Side-chain replacements in a minibinder for a ubiquitin-like domain-containing protein

Our target is a ubiquitin-like domain-containing protein, taken here as this sequence: MCKDSRGMQDAEVALGRNQPLKKEKPKWKSDYPMTDGQLRSKRDEFWDTAPAFEGRKEIWDALKAAAHAFESNDHELAQAIIDGANITLPHGALTECYDELGNRYQLPVYCLAPPINMIEEKGDLETLDIPDPPPNSGHECQLRLRLSTGKDLKLMVRSMDTVYHMKRRLHAVEGVEPGSQRWFFSGRPLADKMKLEELKIPKDYVVQVIVSQPLANPTPVEN

The minibinder we start from is: LLRNMRNFRKFLRKIRHEKLGPKKRRRRKEMLRVLLEFFKETIENFLEFAEEALAKTEPDPALRKRKMKEAKEYKVQMEKEFAKAKAEYEEAFA

A model of the two together, with the target as the first chain:
Amino acid sequence: MCKDSRGMQDAEVALGRNQPLKKEKPKWKSDYPMTDGQLRSKRDEFWDTAPAFEGRKEIWDALKAAAHAFESNDHELAQAIIDGANITLPHGALTECYDELGNRYQLPVYCLAPPINMIEEKGDLETLDIPDPPPNSGHECQLRLRLSTGKDLKLMVRSMDTVYHMKRRLHAVEGVEPGSQRWFFSGRPLADKMKLEELKIPKDYVVQVIVSQPLANPTPVEN
Amino acid sequence: LLRNMRNFRKFLRKIRHEKLGPKKRRRRKEMLRVLLEFFKETIENFLEFAEEALAKTEPDPALRKRKMKEAKEYKVQMEKEFAKAKAEYEEAFA
Repeated sequence: MCKDSRGMQDAEVALGRNQPLKKEKPKWKSDYPMTDGQLRSKRDEFWDTAPAFEGRKEIWDALKAAAHAFESNDHELAQAIIDGANITLPHGALTECYDELGNRYQLPVYCLAPPINMIEEKGDLETLDIPDPPPNSGHECQLRLRLSTGKDLKLMVRSMDTVYHMKRRLHAVEGVEPGSQRWFFSGRPLADKMKLEELKIPKDYVVQVIVSQPLANPTPVEN
Repeated sequence: LLRNMRNFRKFLRKIRHEKLGPKKRRRRKEMLRVLLEFFKETIENFLEFAEEALAKTEPDPALRKRKMKEAKEYKVQMEKEFAKAKAEYEEAFA
């Protein structure tokens, strides 16, 4: 190591210092508590706009890859990308780095680590773990529903839909949030993860839906 | 650039036998592809860059021509090393 580094030591003395990427992630606190979704949105904004101002696109692409590897704790990969693209780190941190032409690149700490004060997202995040079924999976079915509001309706669903996905279909038709729906069949509550085919609901039977909040002032979900 | 590509190949050989979860393997594949494209773009632009630099720094046409020939020979070496790097990348993530 030391014998092979004599030429590298001369290069370091001749120019700005270059250090290996430090493994320690920056610790920072957000001015306002933020969710994981807000953090991702903030990072996306940075990566979308930074290449348009200064520096080379291929270096920005390499830095994005290096930052992703760094946050994922793949430090060998992060260092390999930095070395491969001839990026130098005067302080061993991606917050200030240079390419071989001398262009300066600065990554914000929020691209390198989450804040220490990150909060959980509110609302229906606990139901986001339920994967959507593949399109056209299963067979199309018509399900008879009776809402606690007194309304009867027929809802088109697929046999491979989960209860949660059927709640989303009802939301699209009636404006009732999935979290406000409690589905019952034969007096049994239906779990969000159960698929329609697993429920074994006989043809022409009615599923009861208890709505826990009024349908006043609905705002359609534009997703 | 030859050194960078040789180091890239050493890294691929090092990680080729590591047991990785599918998410980590996919991440490494994607991130190293970015670096492979960096090498490709650098090689593709090399002669144009060299010609522009020599036009500004070497007034002697005969010496400029000789230096351009050396640049072309170096590009061939870079293309050979890139082909090896690309092949090893594809093998590692096949």

Every structure and every effect on binding here comes from computation, not from experiment.

We begin with N4R, V34A and E41Q in the binder. N4 hydrogen-bonds to the target's N86 and the backbone of G84, V34 rests against target D61 and A65, and E41 sits near the like-charged target E58. The predicted interface after these replacements is far less stable, and no reliable bound arrangement emerges. Arginine may be too long for asparagine's hydrogen bonds, while alanine offers less packing than valine.

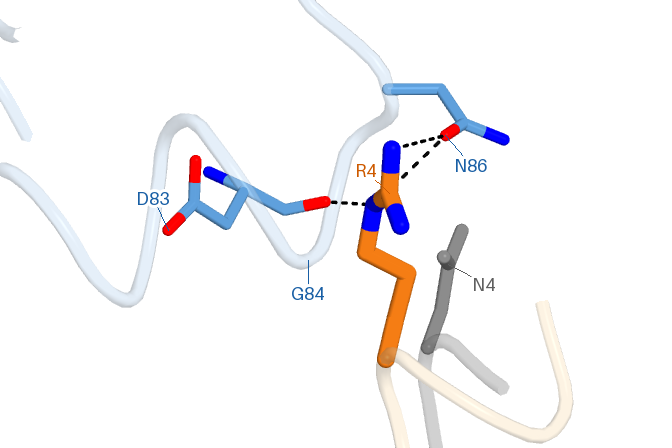
N4R beside target D83, G84 and N86, with the old side chain gray, the new one orange and the target's residues blue. Dashes in these pictures mark polar contacts in a single prediction; some don't hold up in repeat predictions, and the text doesn't count them.

Back on the starting design, take N4E with F38L. Binder N4 bonds to target G84 and N86, and the F38 ring lies against target E58, I59 and A85. With these introduced, predicted affinity falls sharply. The mutant cannot be placed with confidence, but glutamate cannot donate asparagine's hydrogen bonds, and leucine probably covers less than the ring.

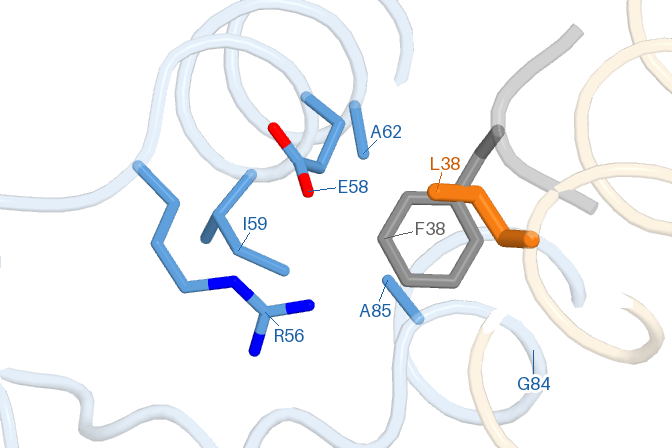
F38L with target E58, I59, A62 and A85.

The next mutant pairs N4T, at the contact with target G84 and N86, with E41N, beside target E58. In their presence, modelled binding appears greatly diminished, with no dependable pose. Perhaps threonine is too short to keep N4's bonds, and removing a repulsive charge cannot compensate.

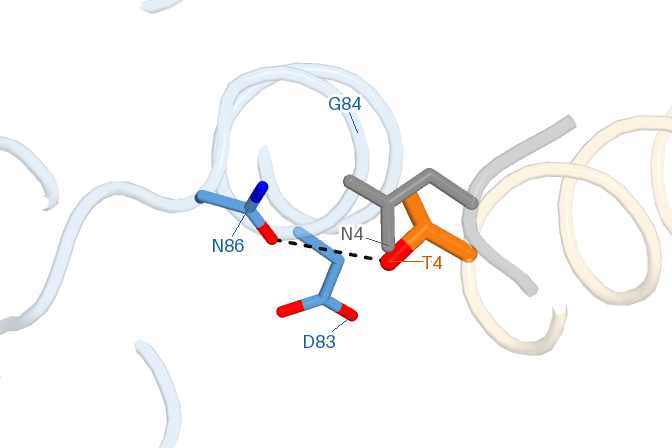
N4T with target D83, G84 and N86.

Now consider N4L, F11L and V34A. Binder F11 lies across target E76, L77 and A80, while N4 meets target G84 and N86, and V34 meets target D61 and A65. The interface is predicted to be much less stable, and its geometry is uncertain. Leucine's side chain cannot hydrogen-bond at position 4, and the other replacements likely thin the hydrophobic packing.

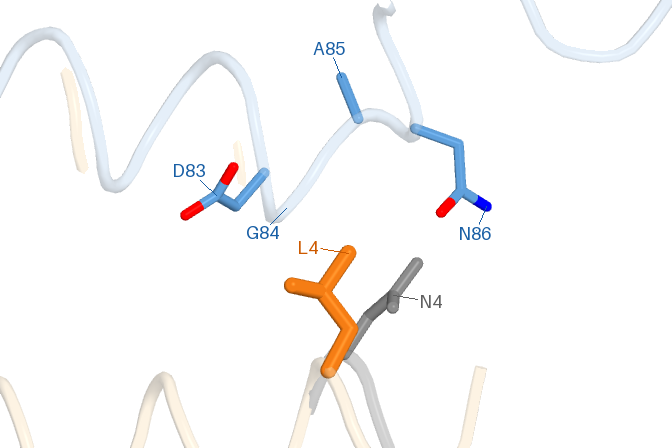
N4L, laid onto the earlier design's pose, with target D83, G84, A85 and N86.

R28F and F39Q both fall on the binder's second helix. R28 forms a salt bridge with target D74 and leans on target L77, and F39 covers target G84. With this pair, computed affinity falls, and there is no trustworthy pose to inspect. Losing either the charge pair or the ring over glycine's exposed backbone could be responsible.

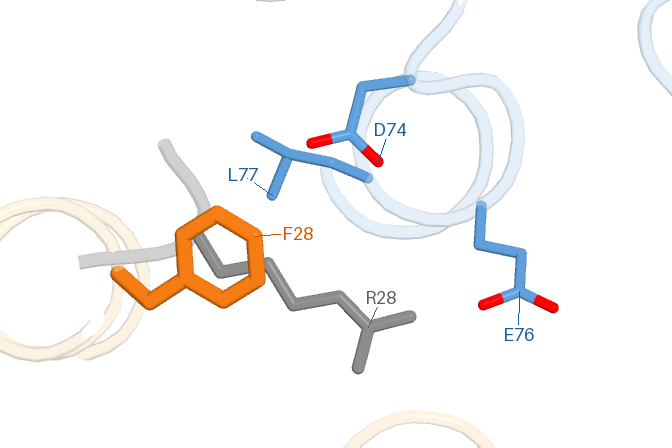
R28F with target D74, E76 and L77.

Next come F11D and K24Y. Binder F11 covers target E76, L77 and A80, whereas K24 only grazes target D74. Predicted binding appears much diminished. The binder finds no clear placement, but aspartate would plausibly put a negative charge beside target E76 while removing a broad nonpolar surface.

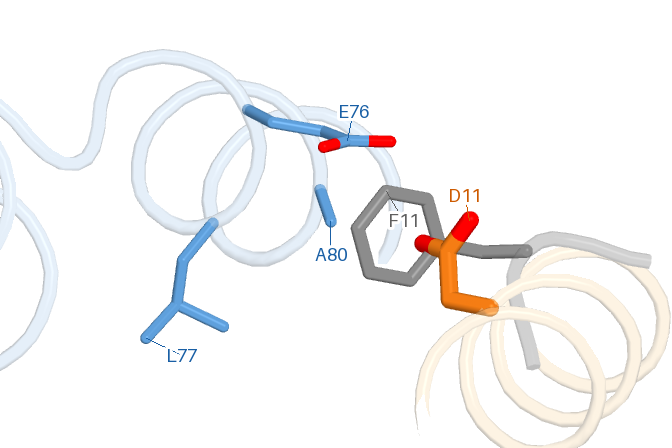
F11D with target E76, L77 and A80.

Suppose F11D comes with N4Q, so that the contacts around target L77 and target G84 both change. The modelled interface is far less stable, with no settled pose. Glutamine keeps the amide on a longer arm, but with F11D alongside we cannot tell whether that is tolerated.

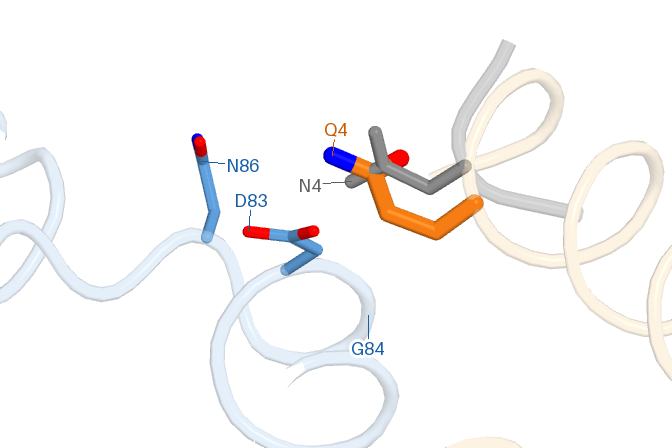
N4Q with target D83, G84 and N86.

F11Q and F38Y alter the binder's rings over target E76, L77 and A80 and over target E58, I59 and A85, respectively. With them introduced, expected affinity drops steeply, and the new contacts are unresolved. Both add polarity where the target may prefer plain hydrocarbon.

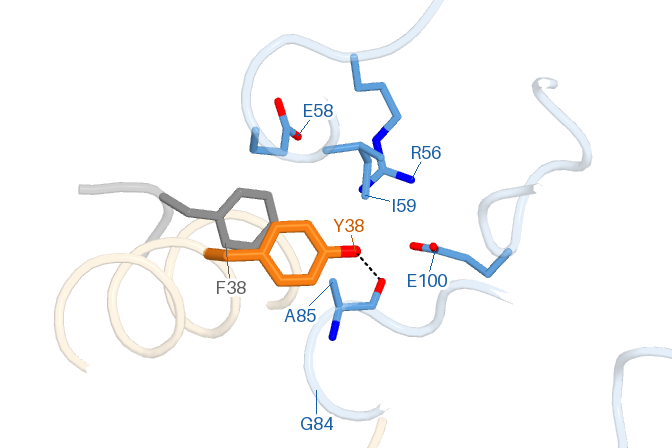
F38Y with target R56, E58, I59 and A85.

Still on the starting design, we try M31G with F49A. Binder M31 sits against target A65, H68 and L77, and F49 has no lasting target contact. In their presence, predicted binding appears greatly enhanced, and this mutant becomes the running best. G31 just brushes target A65 and I81, while binder R27 gains a salt bridge to target D74 and packing against target L77. Removing methionine may make room for that arginine, though we cannot separate its effect from that of F49A.

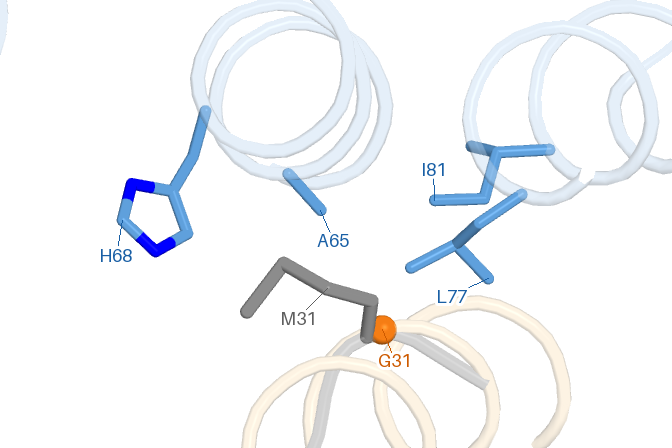
M31G with target A65, H68, L77 and I81.

Carrying both forward, we add K14R, V34L and F39R. Binder K14 pairs with target E76, V34 touches target D61 and A65, and F39 covers target G84. The computed interface is far less stable, and no convincing pose remains. Arginine keeps the charge at 14, so crowding at 34 or the lost ring at 39 seems a likelier cause.

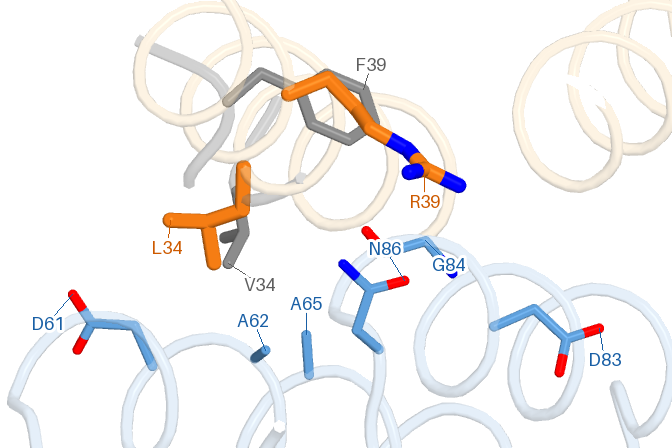
F39R and V34L with target D61, A65, G84 and N86.

Now take E41H and F46S. Binder E41 sits close to the negative target E58, and F46 makes no consistent target contact. With these introduced, predicted affinity rises, and both join the running best. H41 hydrogen-bonds to target E58 and packs against it, while S46 stays out of the interface. Turning repulsion into a contact is the likely reason, although F46S may contribute.

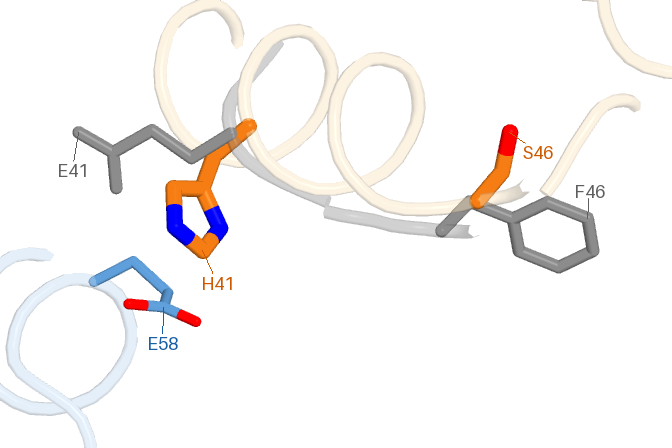
E41H and F46S with target E58.

The next mutant carries F11R, E18F and L35K. Binder F11 lies over target E76, L77 and A80, the loop residue E18 is near target E76, and L35 rests on target G84 and A85. Modelled binding appears severely diminished. Without a credible pose, we can only infer that charges at 11 and 35 suit these largely nonpolar spots poorly.

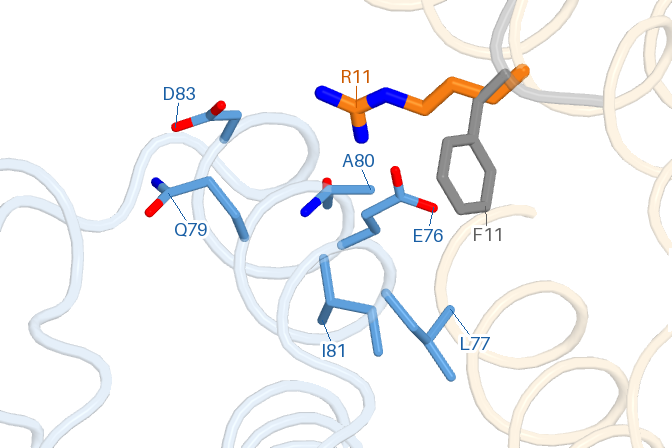
F11R, laid onto the earlier design's pose, with target E76, L77, A80 and I81.

H17K and L63E change residues on the binder's first and third helices, neither in regular contact with the target. The interface is predicted to be about as stable as before, and the running best stays. The new side chains make no regular contact either, which probably explains the result.

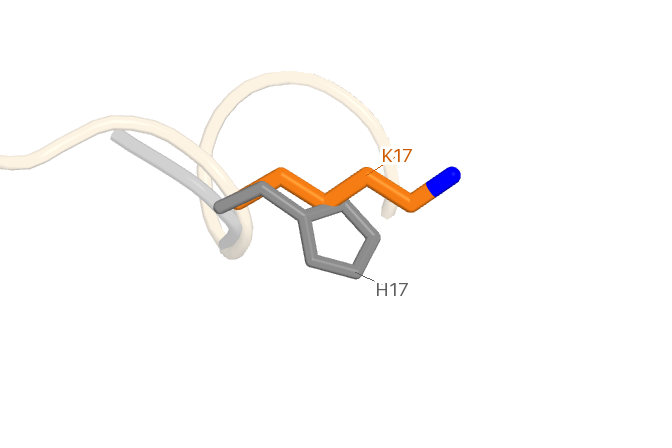
H17K, with the old binder laid onto the new pose and no target residue near enough to draw.

Consider F11Y, R27K and H41D together. Binder F11 covers target E76, L77 and A80, and H41 bonds to target E58. Binder R27 stretches along target H68, A69, S72 and L77 and pairs with target D74. With these replacements, computed affinity falls a long way. Y11 keeps the packing and adds a hydrogen bond to the backbone of target L77, but K27 makes only a hydrogen bond to target S72, and D41 scarcely reaches target E58. The loss of arginine's broad contact and the return of an acid at 41 are the likely costs.

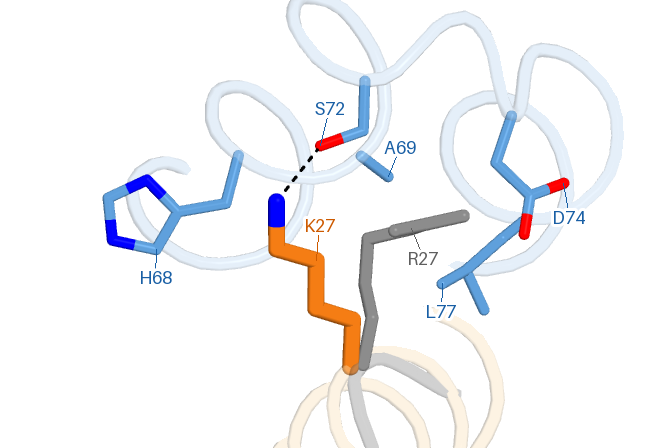
R27K with target H68, A69, S72, D74 and L77.

F11A, R27S and L32E change binder residues that all press on target L77. In their presence, predicted binding appears far weaker. A11 only skims target A80, S27 target H68, A69 and L77, and E32 target L77. Binder K14 and R28 lose their salt bridges to target E76, N4 loses its packing on target G84, and binder E18 comes near the like-charged target D74. Uncovering L77 seems to loosen the wider interface.

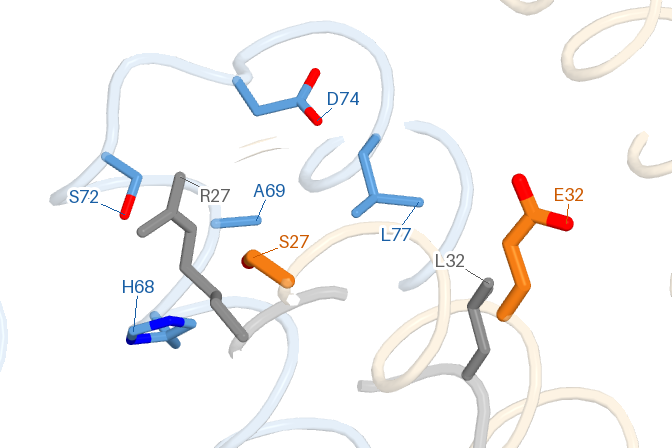
R27S and L32E with target H68, A69, S72, D74 and L77.

We turn to N4H, L35A and F38L. The old side chains all meet the target's stretch from G84 to N86, with F38 also reaching target E58 and I59. The predicted interface is much less stable, and its arrangement is unclear. Smaller side chains probably leave gaps around target A85, and histidine may not reproduce asparagine's bonds.

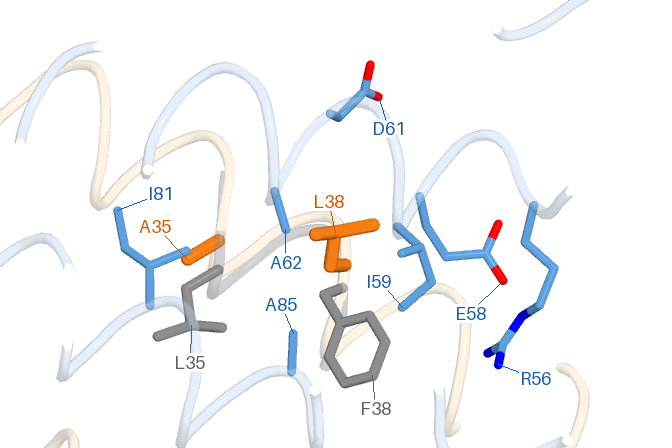
F38L and L35A, laid onto the earlier design's pose, with target E58, I59, I81 and A85.

Next, F11Y is paired with F38H. Binder F11 spans target E76, L77 and A80, and F38 spans target E58, I59 and A85. With these introduced, expected affinity falls. Y11 keeps its neighbours, but H38 retains only target A85, which suggests that the smaller, more polar ring is the main cost.

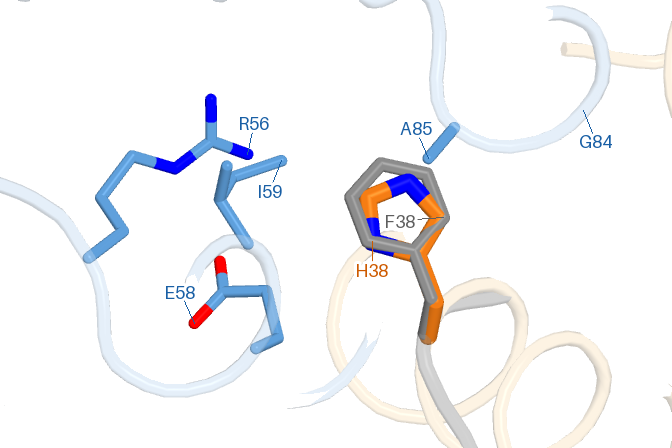
F38H, with the old binder laid onto the new pose, beside target E58, I59 and A85.

Now take L1M, H17K and E18A. Binder L1 and H17 have no persistent target contact, and E18 lies near the negative target E76. In their presence, modelled binding appears enhanced, and this mutant becomes the running best. M1 lightly touches target N86, while K17 and A18 make no lasting contact. Relief of repulsion at 18 is a plausible reason, though no mutant tests it alone.

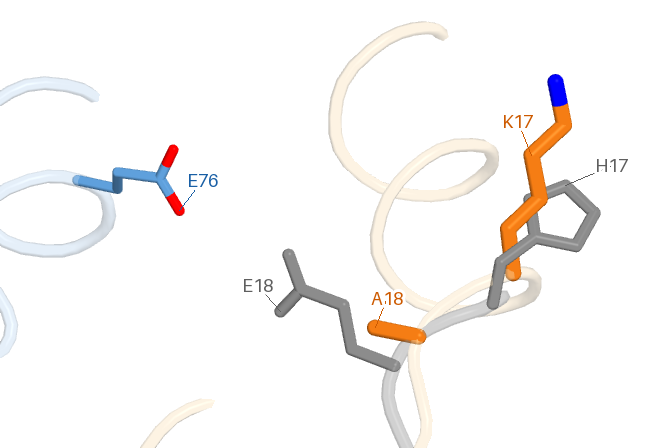
E18A and H17K with target E76.

That mutant is the best overall, and it is predicted to bind far better than the start. It carries L1M, H17K, E18A, M31G, E41H, F46S and F49A, and reads: MLRNMRNFRKFLRKIRKAKLGPKKRRRRKEGLRVLLEFFKHTIENSLEAAEEALAKTEPDPALRKRKMKEAKEYKVQMEKEFAKAKAEYEEAFA

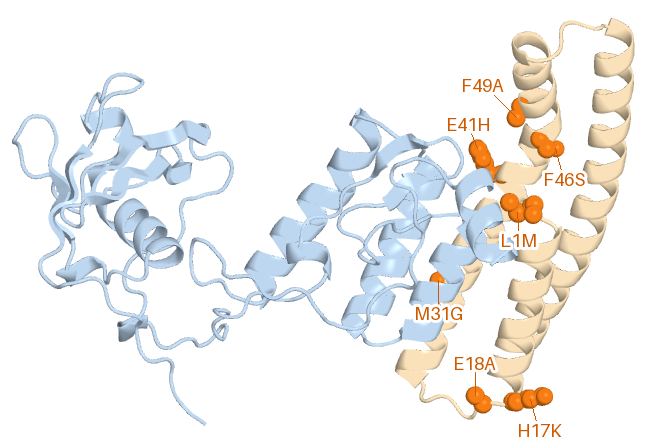
The whole final complex, with the target pale blue, the binder pale orange and side chains that differ from the start as orange spheres.

So what does this target want? Since replacements always come in groups, the lessons for single positions are inferences. The predictions favor a hydrophobic binder face: F11 and L32 around target L77, V34 against target D61 and A65, L35 and F39 over target G84, and F38 across target E58, I59 and A85. They favor asparagine at binder position 4 for hydrogen bonds to target G84 and N86, and positive side chains, K14, R27 and R28, facing target D74 and E76. They also favor glycine at 31, which may leave room for R27, and histidine at 41 as a partner for target E58.

What the predictions argue against is shrinking the binder's hydrophobic side chains at 11, 32, 34, 35, 38 and 39 or making them polar, giving up N4 or R27, and setting acids opposite the target's own E58, D74 and E76.